Replacing residues in a minibinder against a Sedimenticola tautomerase family protein

The surface covered by this binder consisted mostly of loops on a tautomerase family protein from Sedimenticola. It included the target's N-terminus, a loop bearing acidic side chains, and a neighboring stretch of hydrophobic and basic residues. The binder was a helical protein of 92 residues. All structures and binding effects described here are computational estimates, and only experiments could confirm them.

Target sequence: MPIVTITLRAGRPASEIRAIMDAVHNATVNAFDVPETSRNQRLVEIAPEYLFYPQGRSEDFLTVEIASFPGRPPEQKAALFQQITTNLQQAADIAPGDVMILIHEPPKQNWGINGRPASQHKPRA

Starting binder sequence: SDEYDENGNLTPEELERRLKIKRDWSEKQLKKYEEFVKSGKAPEEVKKETKELKEMYEEILKENPYDLLAYVILEYILEDFTNYLWQNYWNQ

The two are predicted to dock like this:
């Protein structure tokens, strides 16, 4: 189940922040076929004086970082990029050029879940 | 709020709603594995793993049917196996 971090410029109202977080979550559920109840998100607001964005972007620039188990097919990742971008444009009028997405795929032994590495396949009581 | 009672616990209605979503999702994954096994294309280790995962799910239903964390742990295991199947059999 992915861990999602959204980083953006501070100053948006809370209702818009929730819409942005919902947009990214719904895209992840749909593209990665993960349970909708498995929401592991945080949003990080950066004061404008500490945020530089790439040339050709606006103050709406944001990054979405996603830590996910390895092995997902490229077409699922491509679908995720497209759905995040579409959902953010619909929810908050964020231009596609202002969305940058990174997927991290740490090996399953580097995931600590309930005090144990996720590399275990065997059932535990 | 409507999700929580005065003691900070999930209401029975919200708990049942979350349990249904978790059970439906787990059953959906197990059905995909069973269909791959029935296709005749699955090797013996996939058949064995599918059987074990079904048994884990049935054990939760029998012993821990209302424990959301038990379903969450199973969901990680199912996600990993789904990715394994995509990487080795379903990406072709």
């Amino acid at each position: 189940m992915p861990i999602v971090t959204i980083t953006l410029r501070a100053g948006r109202p809370a209702s818009e922040i929730r819409a942005i977080m919902d947009a990214v979550h719904n895209a992840t559920v749909n593209a990665f076929d993960v349970p909708e109840t498995s929401r592991n998100q945080r949003l990080v607001e950066i004061a404008p004086e500490y945020l530089f964005y790439p040339q050709g972007r606006s103050e709406d620039f944001l990054t979405v970082e996603i830590a996910s188990f390895p092995g997902r097919p490229p077409e699922q990742k491509a679908a995720l990029f497209q759905q995040i971008t579409t959902n953010l444009q619909q929810a908050a009028d964020i231009a596609p050029g202002d969305v940058m997405i990174l997927i991290h795929e740490p090996p399953k032994q580097n995931w600590g879940i309930n005090g144990r590495p996720a590399s275990q396949h065997k059932p535990r009581a | 709020s409507d999700e929580y009672d005065e003691n900070g616990n999930l209401t029975p209605e919200e708990l049942e709603r979350r349990l249904k979503i978790k059970r439906d999702w787990s059953e959906k994954q197990l059905k995909k594995y069973e269909e791959f096994v029935k296709s005749g294309k699955a090797p013996e280790e996939v058949k064995k793993e599918t059987k074990e995962l079904k048994e884990m799910y049935e054990e939760i239903l029998k012993e821990n049917p209302y424990d959301l964390l038990a379903y969450v742990i199973l969901e990680y295991i199912l996600e990993d196996f789904t990715n394994y199947l995509w990487q080795n059999y379903w990406n072709q």

At the start, the binder's first helix lay along target residues D33 to T37, and its third helix reached target M1, S38, F69 to P73, K108, I113 and N114. Each round made one or more replacements in the best design so far, called the reference.

1. E to A at position 75 was disfavored by the calculation. In the binder's third helix, E75 had rested against target M1 and P35 and hydrogen-bonded to S38, whereas alanine only grazed M1. New contacts elsewhere, including a hydrogen bond from binder K22 to target S38, apparently did not compensate.

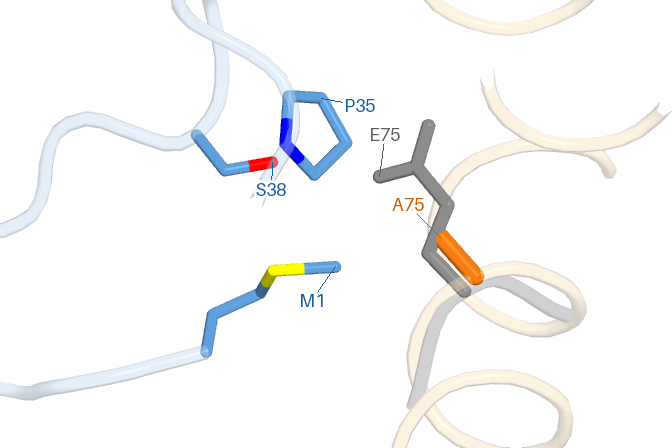
E to A at position 75 near target M1, P35 and S38, with the old side chain gray, the new one orange and target residues blue. These views use one predicted model apiece and draw its polar contacts as dashes; the text follows the consensus of the predictions, so the two can differ.

2. W to E at position 86 scored below the reference. The tryptophan, late in the third helix, had lain against target P73, a pairing that suits a flat aromatic ring. Glutamate hardly reached P73 or Q76. Binder N83 also lost its contacts with target P70 and G71, and binder E79 with target F69, suggesting that the ring had steadied this end of the helix.

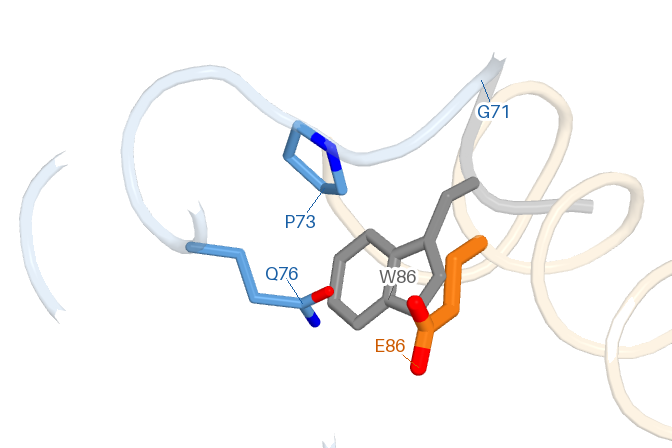
W to E at position 86, with target G71, P73 and Q76.

3. R to F at position 17, Q to R at position 29 and E to K at position 79 made a design far less likely to bind, by the model. No reliable placement on the target emerged. Binder R17 and Q29 had been marginal, but E79 had hydrogen-bonded to the backbone of target M1, touched F69 and formed a salt bridge with R72. Reversing that charge was the likeliest cause, although it was not tested alone.

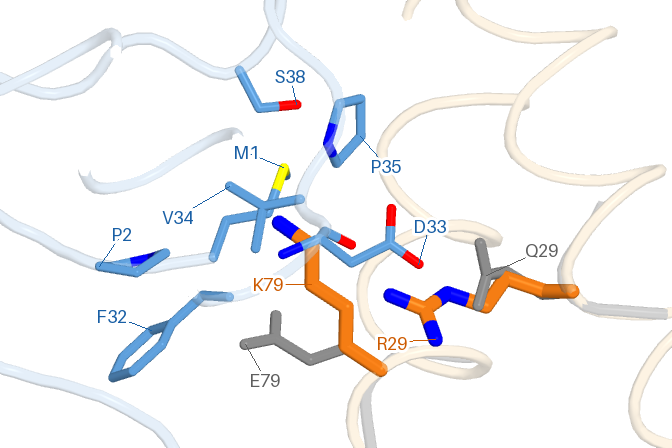
E to K at position 79 and Q to R at position 29, laid onto the reference's pose, with target residues including M1, D33 and P35.

4. K to P at position 28 ranked far lower. The lysine had formed a salt bridge from the first helix to target D33, and the variant could not be placed with confidence. Proline has no charge and no backbone NH, so it probably disturbed the helix as well as removing the bridge.

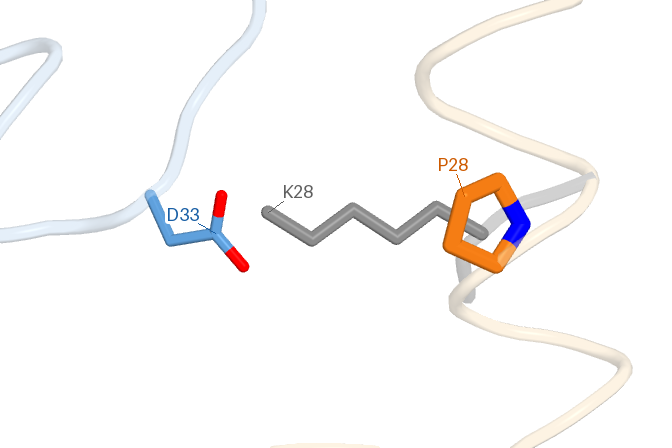
K to P at position 28, with target D33.

5. With Q to E at position 29, L to A at position 69 and E to M at position 75, predicted binding was reduced. Binder M75 still lay against target M1 and P35 but lacked the hydrogen bond to S38. Binder E29 brought a negative charge close to target D33, and A69 gave up a faint contact with target N114. Either of the first two effects could have outweighed a new contact between binder W25 and target M1.

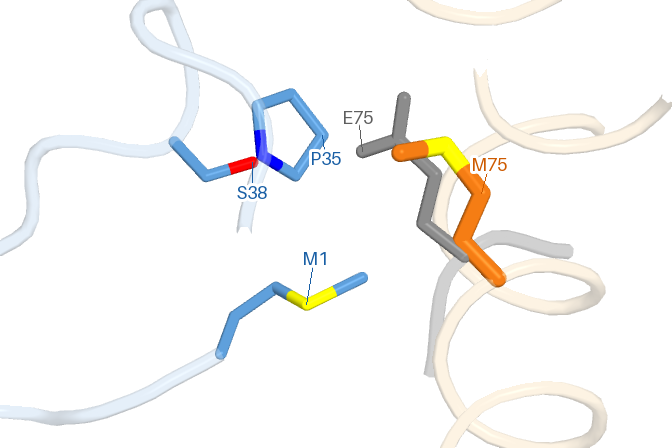
E to M at position 75, with target M1, P35 and S38.

6. K to R at position 22, I to M at position 73 and E to D at position 75 ranked about level with the reference and were not kept. The shorter binder D75 only brushed target P35. However, binder R22 hydrogen-bonded to target S38, where lysine had bonded to T37, and binder M73 reached target I113 and H121 as well as N114. Gains and losses may have cancelled.

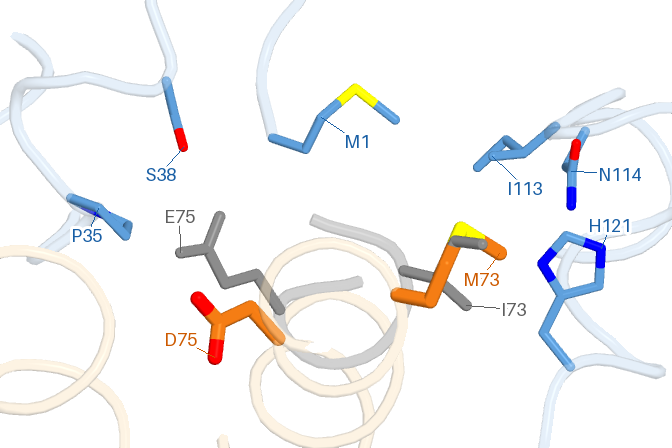
I to M at position 73 and E to D at position 75, with target M1, P35, S38, I113, N114 and H121.

7. R to H at position 18 was favored by the calculation and became the reference. In the first helix, arginine had scarcely met target T37, while the compact histidine ring settled against it. Binder R17 gained a salt bridge with target E36, and binder W25 and E79 gained packing against target M1. The helix plausibly seated better as a whole.

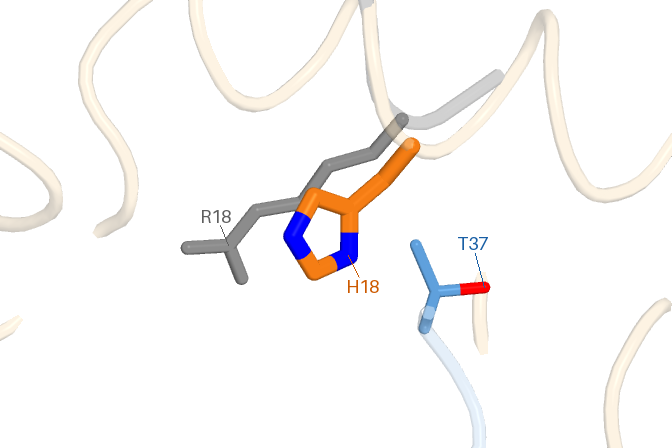
R to H at position 18, with target T37.

8. K to R at position 28 scored above the reference and was carried forward. Both residues formed a salt bridge with target D33, so the contacts alone did not explain the gain. Arginine's guanidinium group can engage both oxygens of a carboxylate, which may have made the pairing more secure.

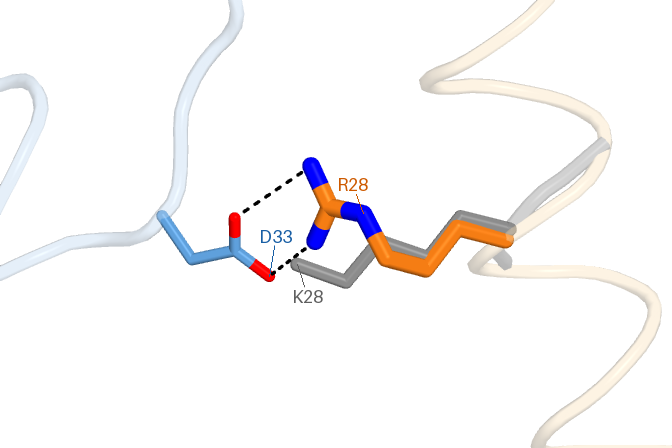
K to R at position 28, with target D33.

9. R to E at position 28 ranked lower. The salt bridge with target D33 gave way to two nearby negative charges, and binder W25 and E79 lost their packing against target M1. Together with rounds 4 and 8, this pointed to a preference for positive charge here.

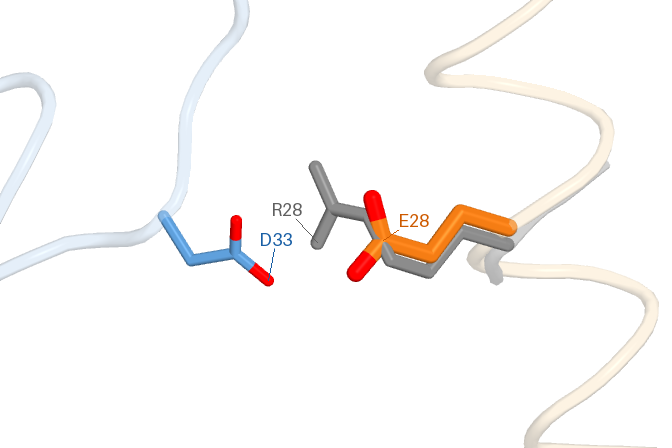
R to E at position 28, with target D33.

10. K to M at position 22 left predicted binding essentially unchanged, and the reference stayed. By now the lysine only skimmed target T37 and S38. Methionine lay against target P35 and binder Q29 gained a hydrogen bond to target D33, but binder W25 and E79 lost packing against target M1, seemingly an even trade.

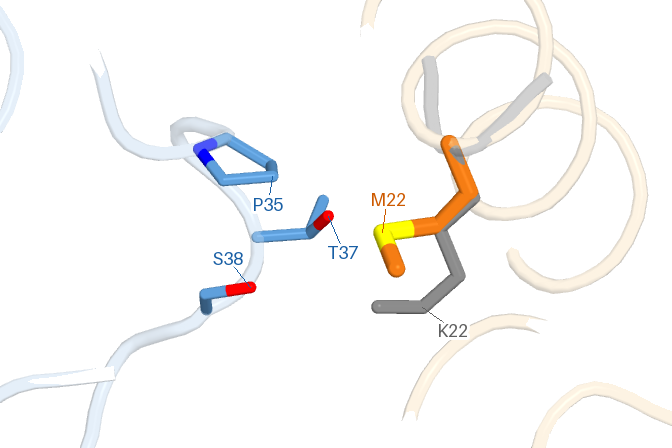
K to M at position 22, with target P35, T37 and S38.

11. Predicted binding was improved by K to E at position 22, Q to M at position 29 and L to D at position 69, and all three were carried forward. Binder E22 and M29 sat at the fringe of the target's acidic loop, and D69 made no lasting contact. Binder I21 gained target P35, while some packing against target M1 and N114 disappeared. These contacts offered no clear explanation, and no single replacement could take the credit.

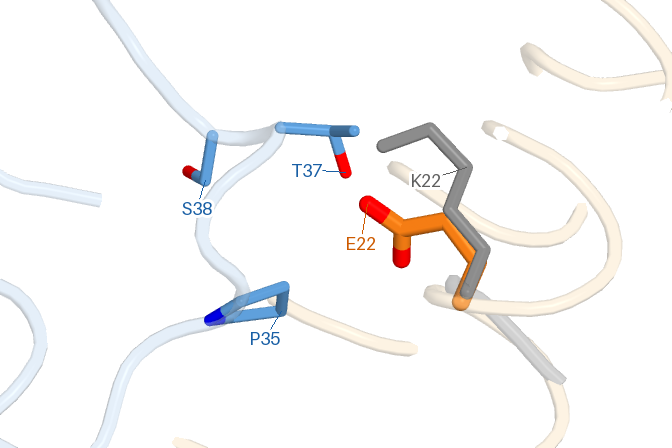
K to E at position 22, with target P35, T37 and S38.

12. The calculation disfavored R to E at position 28, L to N at position 53 and N to L at position 83. Binder E28 again faced the like charge of target D33. In the second helix, position 53 lost its packing against target K122, and E49 its salt bridge to that residue. Binder L83 touched target F69, G71 and R72 but could not keep asparagine's hydrogen bond to the P70 backbone. Given round 9, the charge reversal alone might have been enough.

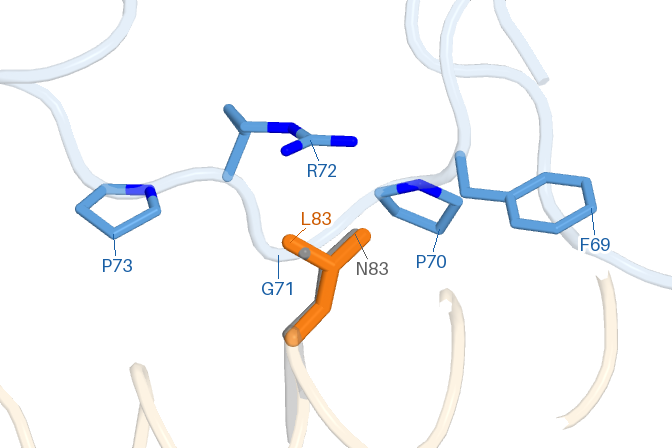
N to L at position 83, with target F69 to P73.

13. E to S at position 52, L to V at position 53 and D to L at position 80 scored about the same as the reference and were dropped. Binder S52 and V53 no longer engaged target K122. Binder L80 lost aspartate's salt bridge with target K108 but lay against both K108 and F69. The added hydrophobic contact may have offset the losses, or these salt bridges may have contributed little.

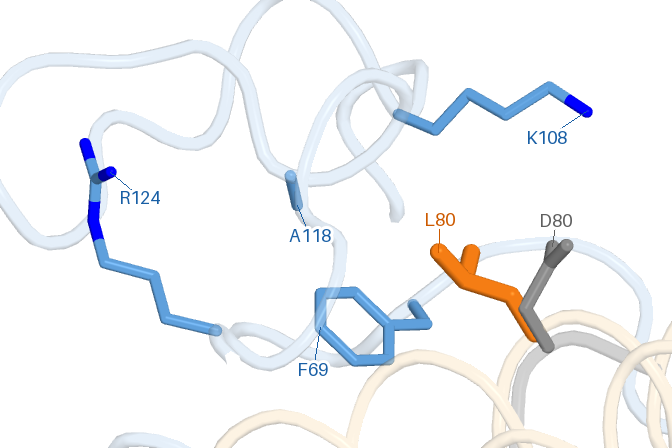
D to L at position 80, with target F69, K108, A118 and R124.

14. T to V at position 50 ranked alongside the reference, which was retained. Neither side chain in the second helix made a persistent target contact. Binder E49 lost its salt bridge with target K122 at no evident cost.

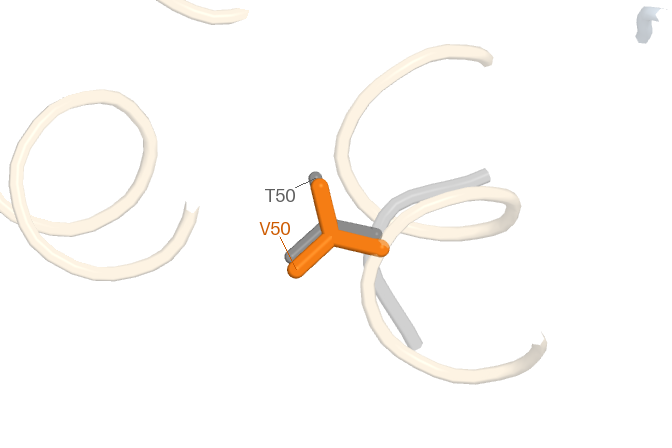
T to V at position 50, with no target residue close enough to be drawn.

15. Q to T at position 92 made the design about as likely to bind, by the model, and was not adopted. This was the binder's final residue, and neither version engaged the target steadily.

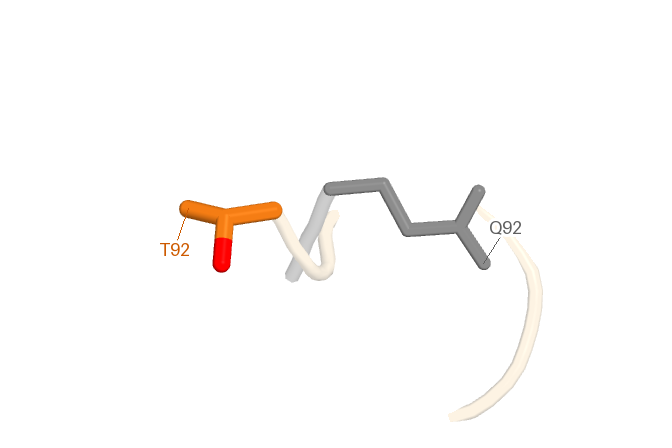
Q to T at position 92, with no target residue near enough to show.

16. L to G at position 53, Y to L at position 76 and N to A at position 83 scored far below the reference. Binder Y76 had lain against target M1, F69 and I113, and leucine failed to reach F69. Binder A83 kept only target G71, losing R72 and the hydrogen bond to P70. Glycine lost target K122 and may have loosened the second helix. Since valine had been tolerated at position 53 in round 13, the third-helix losses seemed more important, though none was isolated.

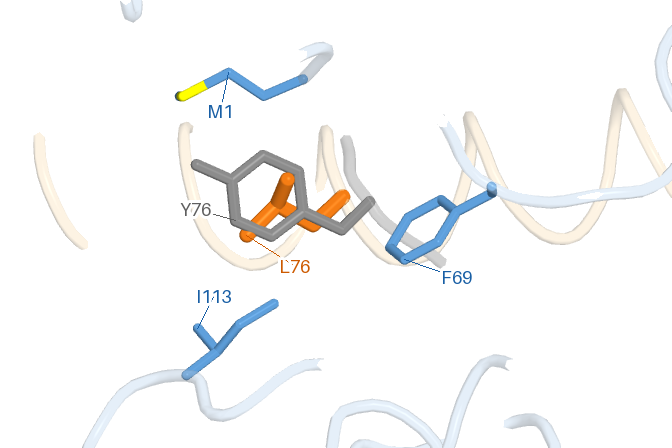
Y to L at position 76, with target M1, F69 and I113.

17. With R to A at position 23, predicted binding was much the same, and the reference stood. This first-helix position had no stable target contact in either form. Added packing of binder E22 against target P35, and binder E79 against target R72, made no discernible difference.

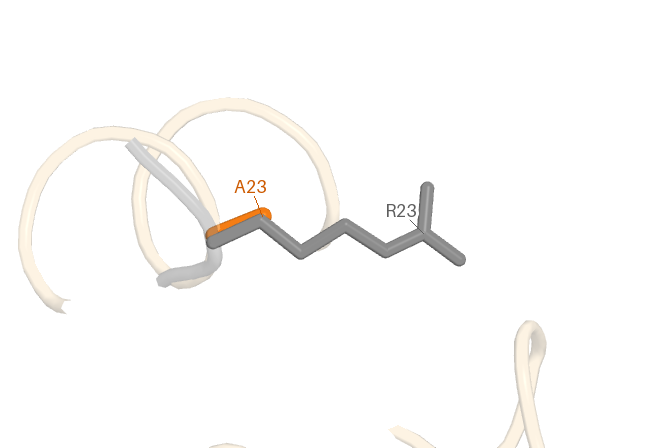
R to A at position 23, with no target residue within drawing distance.

The best design was the one from round 11, carrying H18, E22, R28, M29 and D69. It ranked far higher than the start, and its interface was predicted with confidence.

Final binder sequence: SDEYDENGNLTPEELERHLKIERDWSERMLKKYEEFVKSGKAPEEVKKETKELKEMYEEILKENPYDLDAYVILEYILEDFTNYLWQNYWNQ

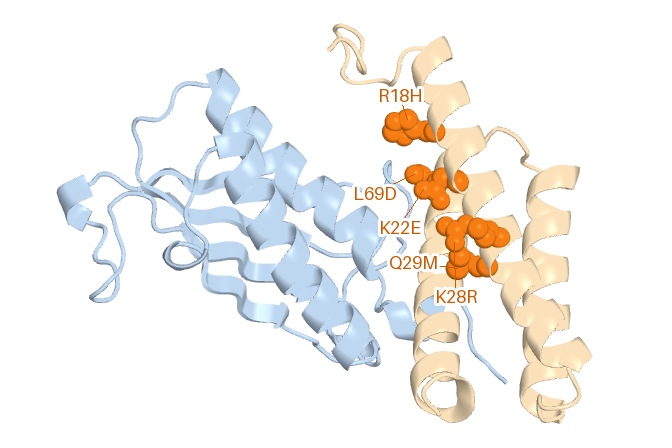
The final complex, with the target pale blue, the binder pale orange and side chains that differ from the start as orange spheres.

Along the target's acidic loop, the predictions favored positive charge opposite D33, with arginine best among the residues tried at binder position 28, and histidine over arginine at position 18 against target T37. Binder I21 and W25 covered this loop, and R17 and K32 paired with its acids, though their separate contributions were not tested.

On the third helix, the predictions favored glutamate at position 75, reaching target P35 and S38, and tryptophan at position 86 against target P73. Combined replacements also suggested keeping an aromatic residue at position 76 against target M1, F69 and I113, an acid at position 79 by target R72, and a hydrogen-bond donor at position 83 for the target's P70 backbone. Binder positions 22, 23, 50 and 92 appeared tolerant, as did contacts with target K122. The calculation argued against acids facing target D33, proline at position 28, and shrinking the side chains that anchored the third helix without a compensating contact.